The target is a DUF2141 domain-containing protein from Xanthomonadaceae: MHRFARRAFLLSSLLATTTVGAQAAELTVVLHDVRAQAGLIKIALVDSQEGWEGKAAPVQATGAPPSGGQATFVFEDLKPGAYAVLVTHDENGNGKLDSNMIGMPIEAYGFSNNPRVMRKPTWDEARIEVGADDAAIDITLR

The starting binder is an antibody Fv, made of a VH and a VL chain: VH: QVQLVQSGAEVKKPGASVKVSCKAFGYTRKPAYIHWVRQAPGQGLEWVGWILPENGYTNYAQKFQGRVTMTRDTSISTAYMELSRLRSDDTAVYYCARQPPPNPNKEIWGQGTMVTVSS VL: DIQMTQSPSSVSASVGDRVTIACRASESVDYYLNWYQQRPGKAPQLLIYAASRLNSGVPSRFSGSGSGTDFTLTINSLQPEDFATYYCQQSDGMQATFGGGTKLEIK

Modelled complex:
């Protein structure tokens, strides 16, 4: 009884303190040239060079099956700042992403800014700026 | 603020089917999966599958392939899970959960539906 | 399907203790791993997503770490309200397989 009353009070406090104003932006990512309708599209959003290099956890990451030649992902609650997006499509459905000897995916892939390099882009090449307003980017898979 | 409300408890005999509903209130246009997860009394959580209501695509856990069907009616914001050829070990609470990828922190759960399978 | 193995299946601990729960995936899930807390009679609640990110409103005494196949949930300075069952879950969008659960009992 006492614990439930304290929890109810705390829940009421949280509702009363509904945060004002600092609404995070949404980032809409539209993937183009989804060439296969099998397997899993994996997408990760990182907010640092360490995240880009796989030395820190991504801000958000998920997978989805393909549903046509395009796919759309909406990242919610983003604070203003620098971000980068990495996309891979495991087209054979083996549950893993194969890479060549220099760390580039063998399956279809894409990065924010669509950098034209023959290697994994650097953080600076892939990064985008998300401000206070909602934003949208297009990524073409290769 | 999305909320999920599930249909009421059901008692079924072995060999029957059950269809559980999950209605979303506080609609949002963002795509989201409706997952179905069950929990037998005193046991852990077991993923059954998901449906993407936007296009009706489904994915089922291998254990349930051939016995489960997930559908939706977008006009009333409702997802359904039907489990056929029920056995006593299908007795469980069945939850629906809405998960909008890539935002797992926006996940919400229904209250659960007890399905009891007994002679 | 990917198999998720949790250990231990149960643990008894005192208030103030540090508790660590392990989760192992049968295949790499990169960072696609969630932790849930479930209190008796309630639906599960998301604690941690993307292996290490705390959900809104989750106390900072909870933390997650790991990537690939091996993950841990740590509770520092255990509190009485932390008695519950904890589940890991792989969440790669195609599957949402749960671990077997770890029941945490407060002594």

Residues are numbered sequentially along each chain, so the numbers differ from those of standard antibody schemes. Binder residues carry the label VH or VL. All structures and binding outcomes here are computer predictions, with no measurement behind them.

The site spans several strands of the target and their neighbouring loops. In the middle, the binder's CDR-H3 loop lies against target Thr62 and the strand from Phe73 to Phe75. Nearby, the target's acidic Glu26, Glu76 and Asp77 meet VH lysines, while its Pro65 rests against VH Tyr33 and Trp50. The VL loops cover target Leu40 and much of the stretch from Gly54 to Thr62.

Each candidate is made from the best design so far, called the reference, and compared with it. The starting binder is the first reference.

Problem: Is VH K30T expected to increase the affinity of the binder for the target?

Solution: No; a decrease is expected. VH Lys30, in CDR-H1, forms a salt bridge with target Glu26 and lies against Glu76. Threonine is short and uncharged, and it makes no lasting contact with the target. This acidic patch probably rewards the reach and positive charge of lysine, which stays.

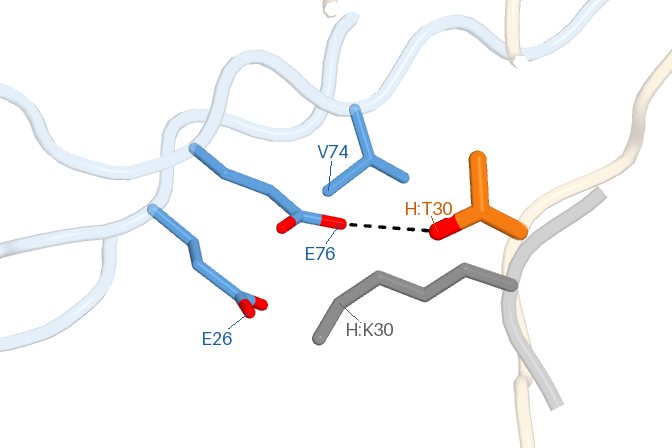
VH K30T, with the old side chain in gray, the new one in orange, and target Glu26, Val74 and Glu76 in blue. These views use one predicted model apiece and draw its polar contacts as dashes; the description keeps to bonds found in a majority of the models.

Problem: Would VH P102V + VL E27Q be a step backward for this binder?

Solution: No, the prediction is more like standing still. In CDR-H3, valine covers the same target residues as VH Pro102: Thr62, Phe73, Val74 and Phe75. In CDR-L1, VL Glu27 only grazes target Lys96, and glutamine finds no regular partner. Elsewhere, VH Lys30 picks up target Val74, while VH Pro101 loses target Thr62 and VL Tyr31 loses target Ala56. One compact, nonpolar residue seems able to replace another at VH 102, although neither mutation is tested alone. Neither is kept.

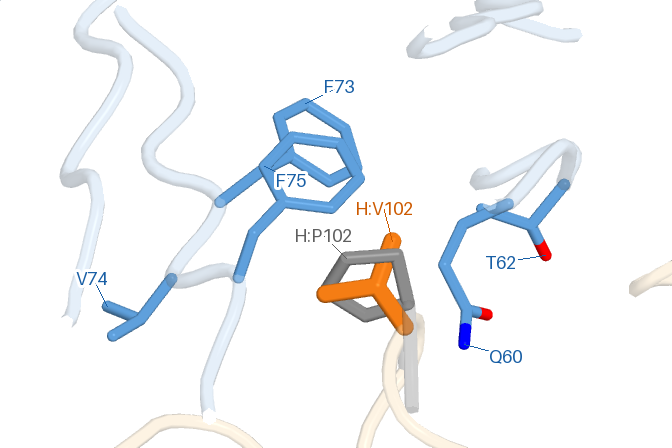
VH P102V beside target Thr62, Phe73, Val74 and Phe75.

Problem: Might the VH P101G candidate be expected to bind the target more poorly?

Solution: Yes, much poorer binding is expected. VH Pro101 sits against target Thr62, and its ring restricts the backbone of CDR-H3. Glycine removes both that surface and that restraint. The candidate cannot be placed reliably on the target, so a floppier loop is only a plausible explanation. The reference stands.

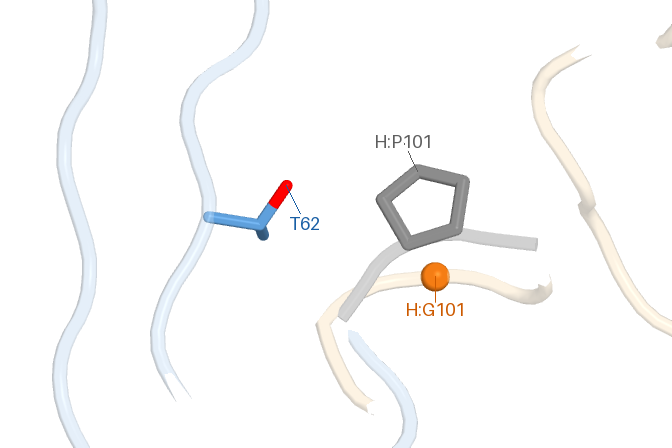
VH P101G and target Thr62.

Problem: Does the VH K30L candidate hold on to the target more tightly?

Solution: Seemingly not; its predicted grip loosens. Leucine offers a larger nonpolar surface than threonine, but it cannot replace the salt bridge from VH Lys30 to target Glu26. Its own contacts are uncertain, because no dependable binding arrangement emerges. With both uncharged replacements falling behind, charge looks important here, and lysine is retained.

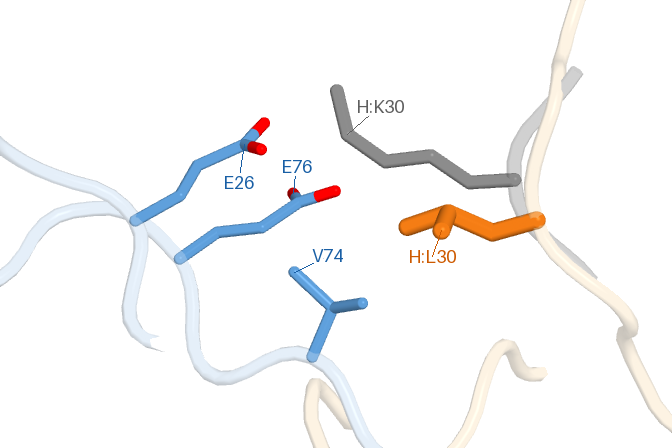
VH K30L near target Glu26, Val74 and Glu76.

Problem: What is the predicted effect of VH P102Y on binding?

Solution: Negative, and strongly so. VH Pro102 nestles against target Thr62 and the Phe73 to Phe75 strand, whereas the tyrosine candidate has no clear fit. Since valine appears tolerated, losing the proline ring is unlikely to be the whole problem. More probably, tyrosine is too bulky for the space. The mutation is dropped.

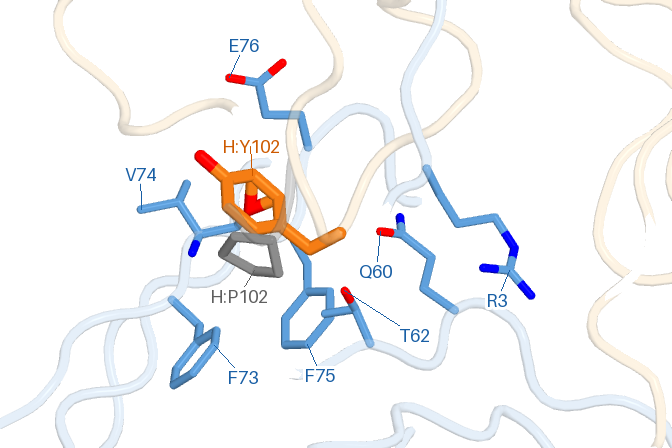
VH P102Y with target Gln60, Thr62 and Phe73 through Glu76.

Problem: Should we worry that VH W50F + VL Y31T might wreck binding?

Solution: Yes, binding is predicted to worsen sharply. VH Trp50, in CDR-H2, rests on target Pro65, a common pairing of an aromatic ring with proline. VL Tyr31, in CDR-L1, hydrogen bonds to the backbone of target Gly54 and lies along Ala56, Ala57 and Pro58. Both replacements are smaller and may leave these surfaces poorly covered. The new complex is too uncertain to confirm this, and the blame cannot be divided between the mutations. Both are discarded.

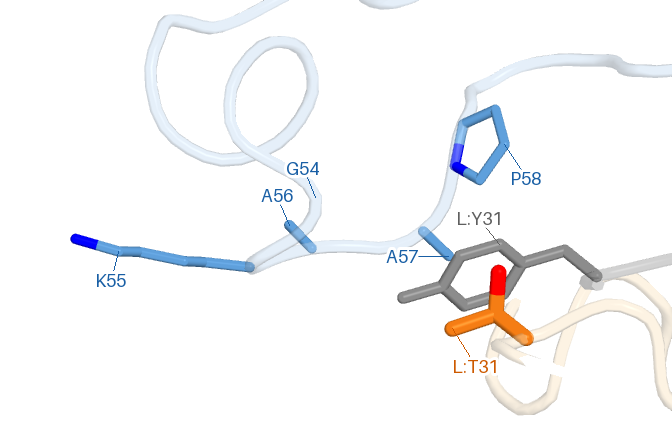
VL Y31T beside the target loop from Gly54 to Pro58.

Problem: Is VH P101M expected to raise the binder's affinity?

Solution: No; a large decrease is expected. Methionine has ample nonpolar surface to offer target Thr62 in place of VH Pro101, yet the candidate yields no trustworthy complex. Tiny glycine and long, flexible methionine both do badly, which suggests that proline's particular shape and stiffness matter. The reference keeps it.

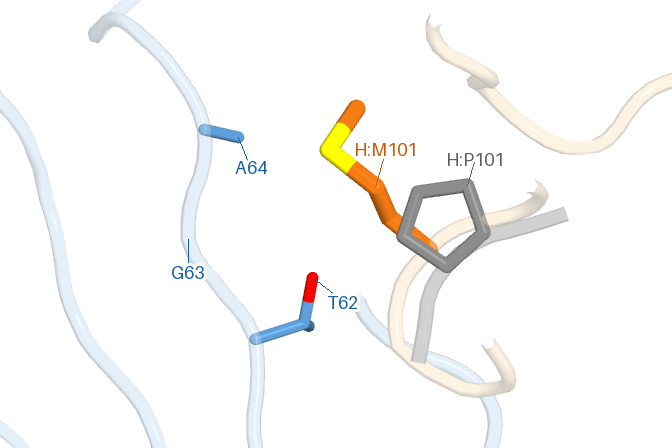
VH P101M with target Thr62, Gly63 and Ala64.

Problem: Would VL D92S set this binder back?

Solution: No, it is a large predicted step forward. VL Asp92, in CDR-L3, merely brushes target Leu40. Serine hydrogen bonds with target Lys42, through both backbone and side-chain interactions. VL Met94 also gains contact with target Gly39, while VL Arg53 stops packing against target Val59. Aspartate might seem the natural partner for a lysine, but it forms no salt bridge here, and the smaller serine probably lets the loop settle into a better bonding position. This candidate becomes the reference.

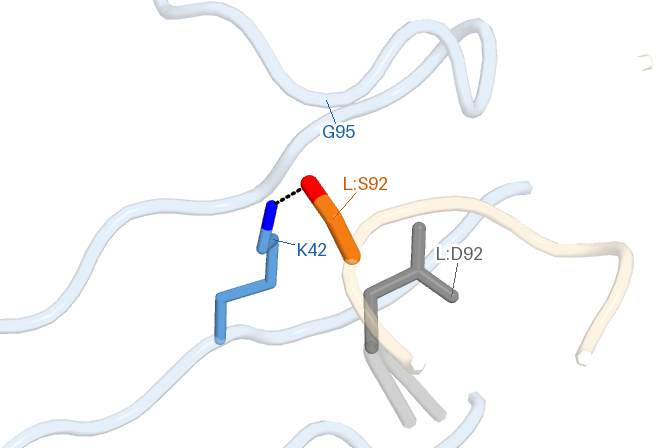
VL D92S near target Lys42 and Gly95, with the old binder laid onto the new pose.

Problem: Might VL S92Q be expected to weaken binding?

Solution: Yes, far weaker binding is expected. The hydrogen bonds from VL Ser92 to target Lys42 disappear, and glutamine only skims target Leu40, Lys42 and Gly95. VL Tyr31 also loses its bond to the backbone of target Gly54. Glutamine is neutral and polar too, so serine's advantage seems to depend on its small size. Serine stays.

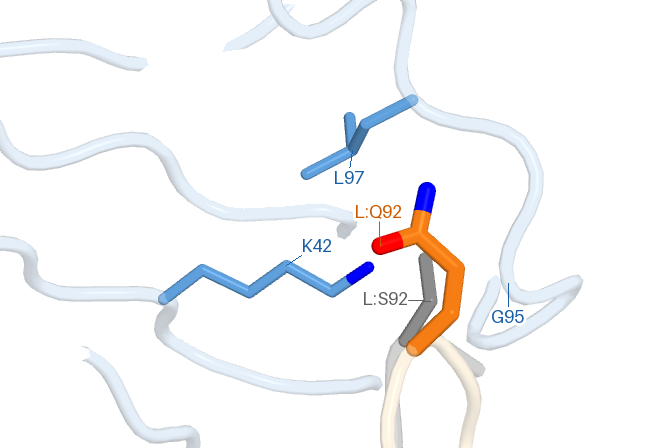
VL S92Q with target Lys42, Gly95 and Leu97.

Problem: With VL Ser92 now in place, does the VH P102Y candidate hold the target more tightly?

Solution: Seemingly not; its modelled grip loosens greatly. The proline that lies against the target's Phe73 to Phe75 strand is gone, and again no convincing complex forms. The improvement in VL apparently makes no extra room for a large ring in CDR-H3. The reference is unchanged.

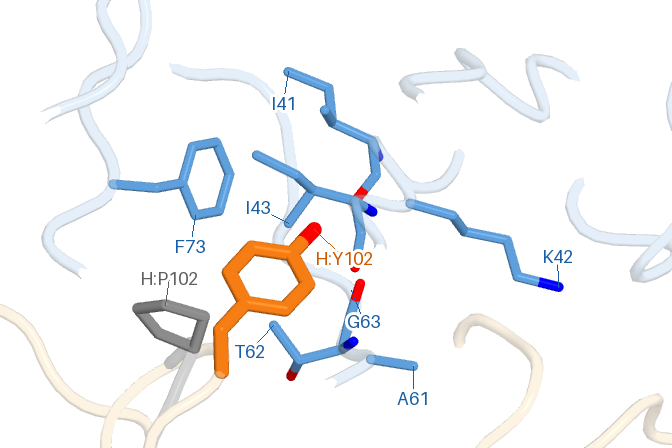
VH P102Y laid onto the earlier design's pose, with target Lys42, Ile43, Thr62 and Phe73 among the residues shown.

Problem: What is the computed effect of VH P104V on binding?

Solution: Positive. VH Pro104, in CDR-H3, has only a glancing contact with target Gln60, whereas valine makes a backbone hydrogen bond to it. Proline lacks a backbone NH, so replacing it frees a donor and may let the loop adjust. VH Asn105 now bonds to target Gln60 as well. Farther away, VL Arg53 gains a salt bridge with target Asp47 and returns to Val59, although VH Pro102 loses target Thr62. The benefit may owe more to the backbone than to valine's side chain. VH P104V joins VL D92S in the reference.

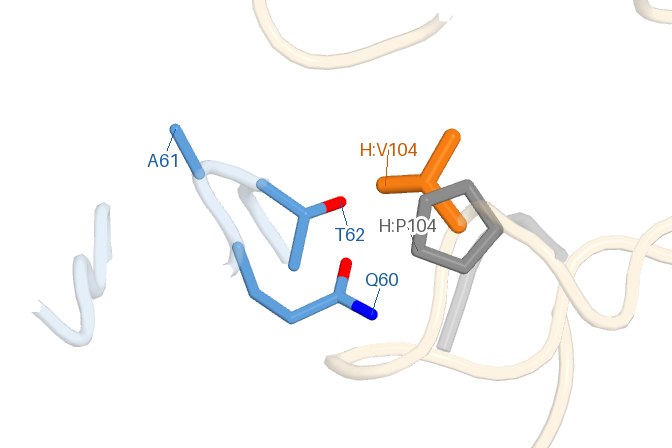
VH P104V beside target Gln60, Ala61 and Thr62.

Problem: Is there reason to fear that VH Y33T might ruin binding?

Solution: No, it is predicted to leave binding about where it is. In the current reference, VH Tyr33 of CDR-H1 hydrogen bonds to the backbone of target Gly63 and Ala64 and covers both, along with Pro65. Threonine hardly reaches Pro65. However, VH Glu54 gains a hydrogen bond to target Ser67, and VH Pro101 meets target Phe73, which may offset the loss. Even a well-connected residue can be replaceable. With no clear gain, the mutation is not kept.

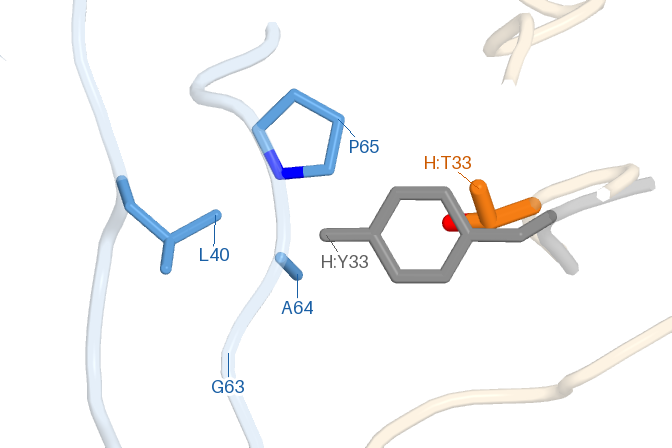
VH Y33T with target Leu40, Gly63, Ala64 and Pro65.

Problem: Is VH Y33I + VL Y32M expected to increase affinity for the target?

Solution: Yes, an increase is expected. VH Ile33 gives up tyrosine's hydrogen bonds but keeps contact with target Ala64 and Pro65, a nonpolar surface suited to its side chain. In CDR-L1, VL Met32 retains tyrosine's contacts with target Ala61 and Thr62 and loses the one with Lys42.

VH Pro101 gains target Phe73, and VL Glu27 loses a salt bridge that the reference makes with target Lys96. Both shifts also accompany VH Y33T, so they hardly account for the improvement. A better nonpolar fit is possible, but the contacts give no clear explanation, and neither mutation can be credited alone. Both enter the reference.

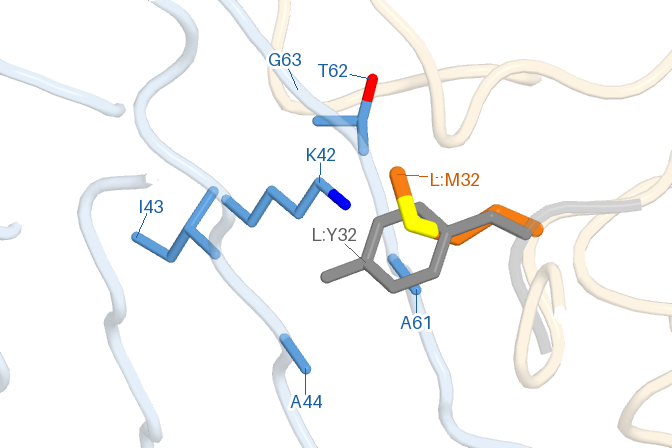
VL Y32M near target Lys42, Ala61 and Thr62.

Problem: Would VH N103P be a step backward?

Solution: Yes, predicted binding worsens greatly. VH Asn103, in CDR-H3, hydrogen bonds to the backbone of target Val74 and Glu76. Proline still leans on Glu76 but has no donor to offer, and those bonds vanish. VH Ile33 also loses target Ala64, and VH Lys106 stops packing against target Glu76, although VH Pro102 regains target Thr62. The lost hydrogen bonds are the likeliest cause, perhaps together with a change in loop shape. Asparagine remains.

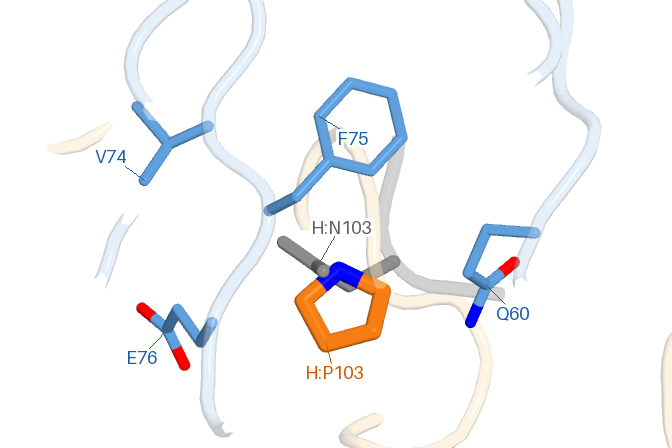
VH N103P with target Gln60, Val74, Phe75 and Glu76.

Problem: Might the VH N103F + VL G93R candidate be expected to bind more poorly?

Solution: Yes, much poorer binding is expected. Phenylalanine lacks the amide that suits VH Asn103 to the target's backbone. In CDR-L3, VL Gly93 lightly touches target Leu40, and arginine adds bulk and charge right beside VL Ser92. The proline result makes the loss of asparagine a reasonable suspect, but the new contacts cannot be determined, and either mutation could contribute. Neither is carried forward.

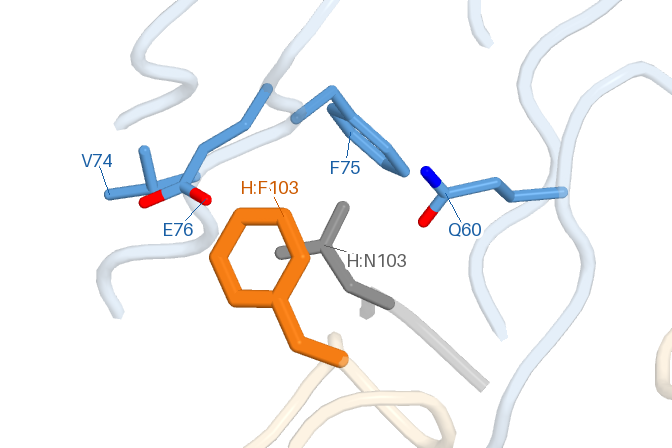
VH N103F beside target Gln60 and Val74 through Glu76.

The best design overall carries VH Y33I + VH P104V + VL Y32M + VL D92S, and it is predicted to bind far better than the starting binder, with a confidently modelled interface.

Its sequence is: VH: QVQLVQSGAEVKKPGASVKVSCKAFGYTRKPAIIHWVRQAPGQGLEWVGWILPENGYTNYAQKFQGRVTMTRDTSISTAYMELSRLRSDDTAVYYCARQPPPNVNKEIWGQGTMVTVSS VL: DIQMTQSPSSVSASVGDRVTIACRASESVDYMLNWYQQRPGKAPQLLIYAASRLNSGVPSRFSGSGSGTDFTLTINSLQPEDFATYYCQQSSGMQATFGGGTKLEIK

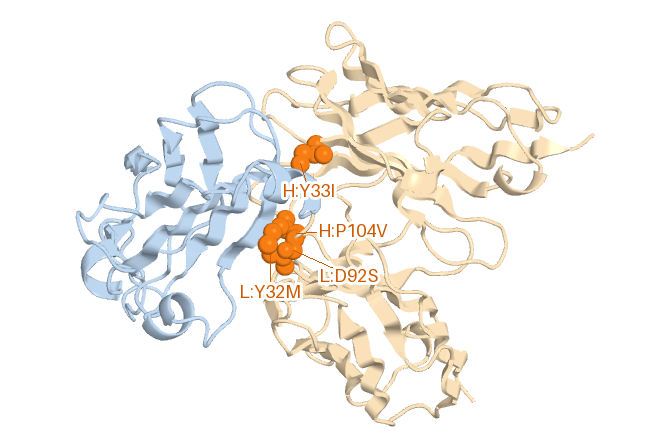
The whole final complex, with the target in pale blue, the binder in pale orange, and the side chains that differ from the start as orange spheres.

For this target, the predictions favor a closely fitting CDR-H3 at the centre of the interface. That means proline at VH 101, a compact nonpolar residue at VH 102 against target Phe73 to Phe75, and asparagine at VH 103 to bond with the target's backbone. At VH 104 they favor a residue such as valine, whose backbone can bond to target Gln60.

Around this centre, they favor lysine at VH 30 facing target Glu26 and Glu76, and a small, polar serine at VL 92 beside target Lys42. Isoleucine at VH 33 and methionine at VL 32 are favored as a pair, over target Ala61 to Pro65. VH Lys106 and VL Arg53 add modelled salt bridges, although neither is tested by mutation.

The changes to avoid are removing the charge at VH 30, putting a flexible residue at VH 101 or a large ring at VH 102, giving up the hydrogen bonds at VH 103, lengthening the side chain at VL 92, and shrinking VH Trp50 and VL Tyr31 together.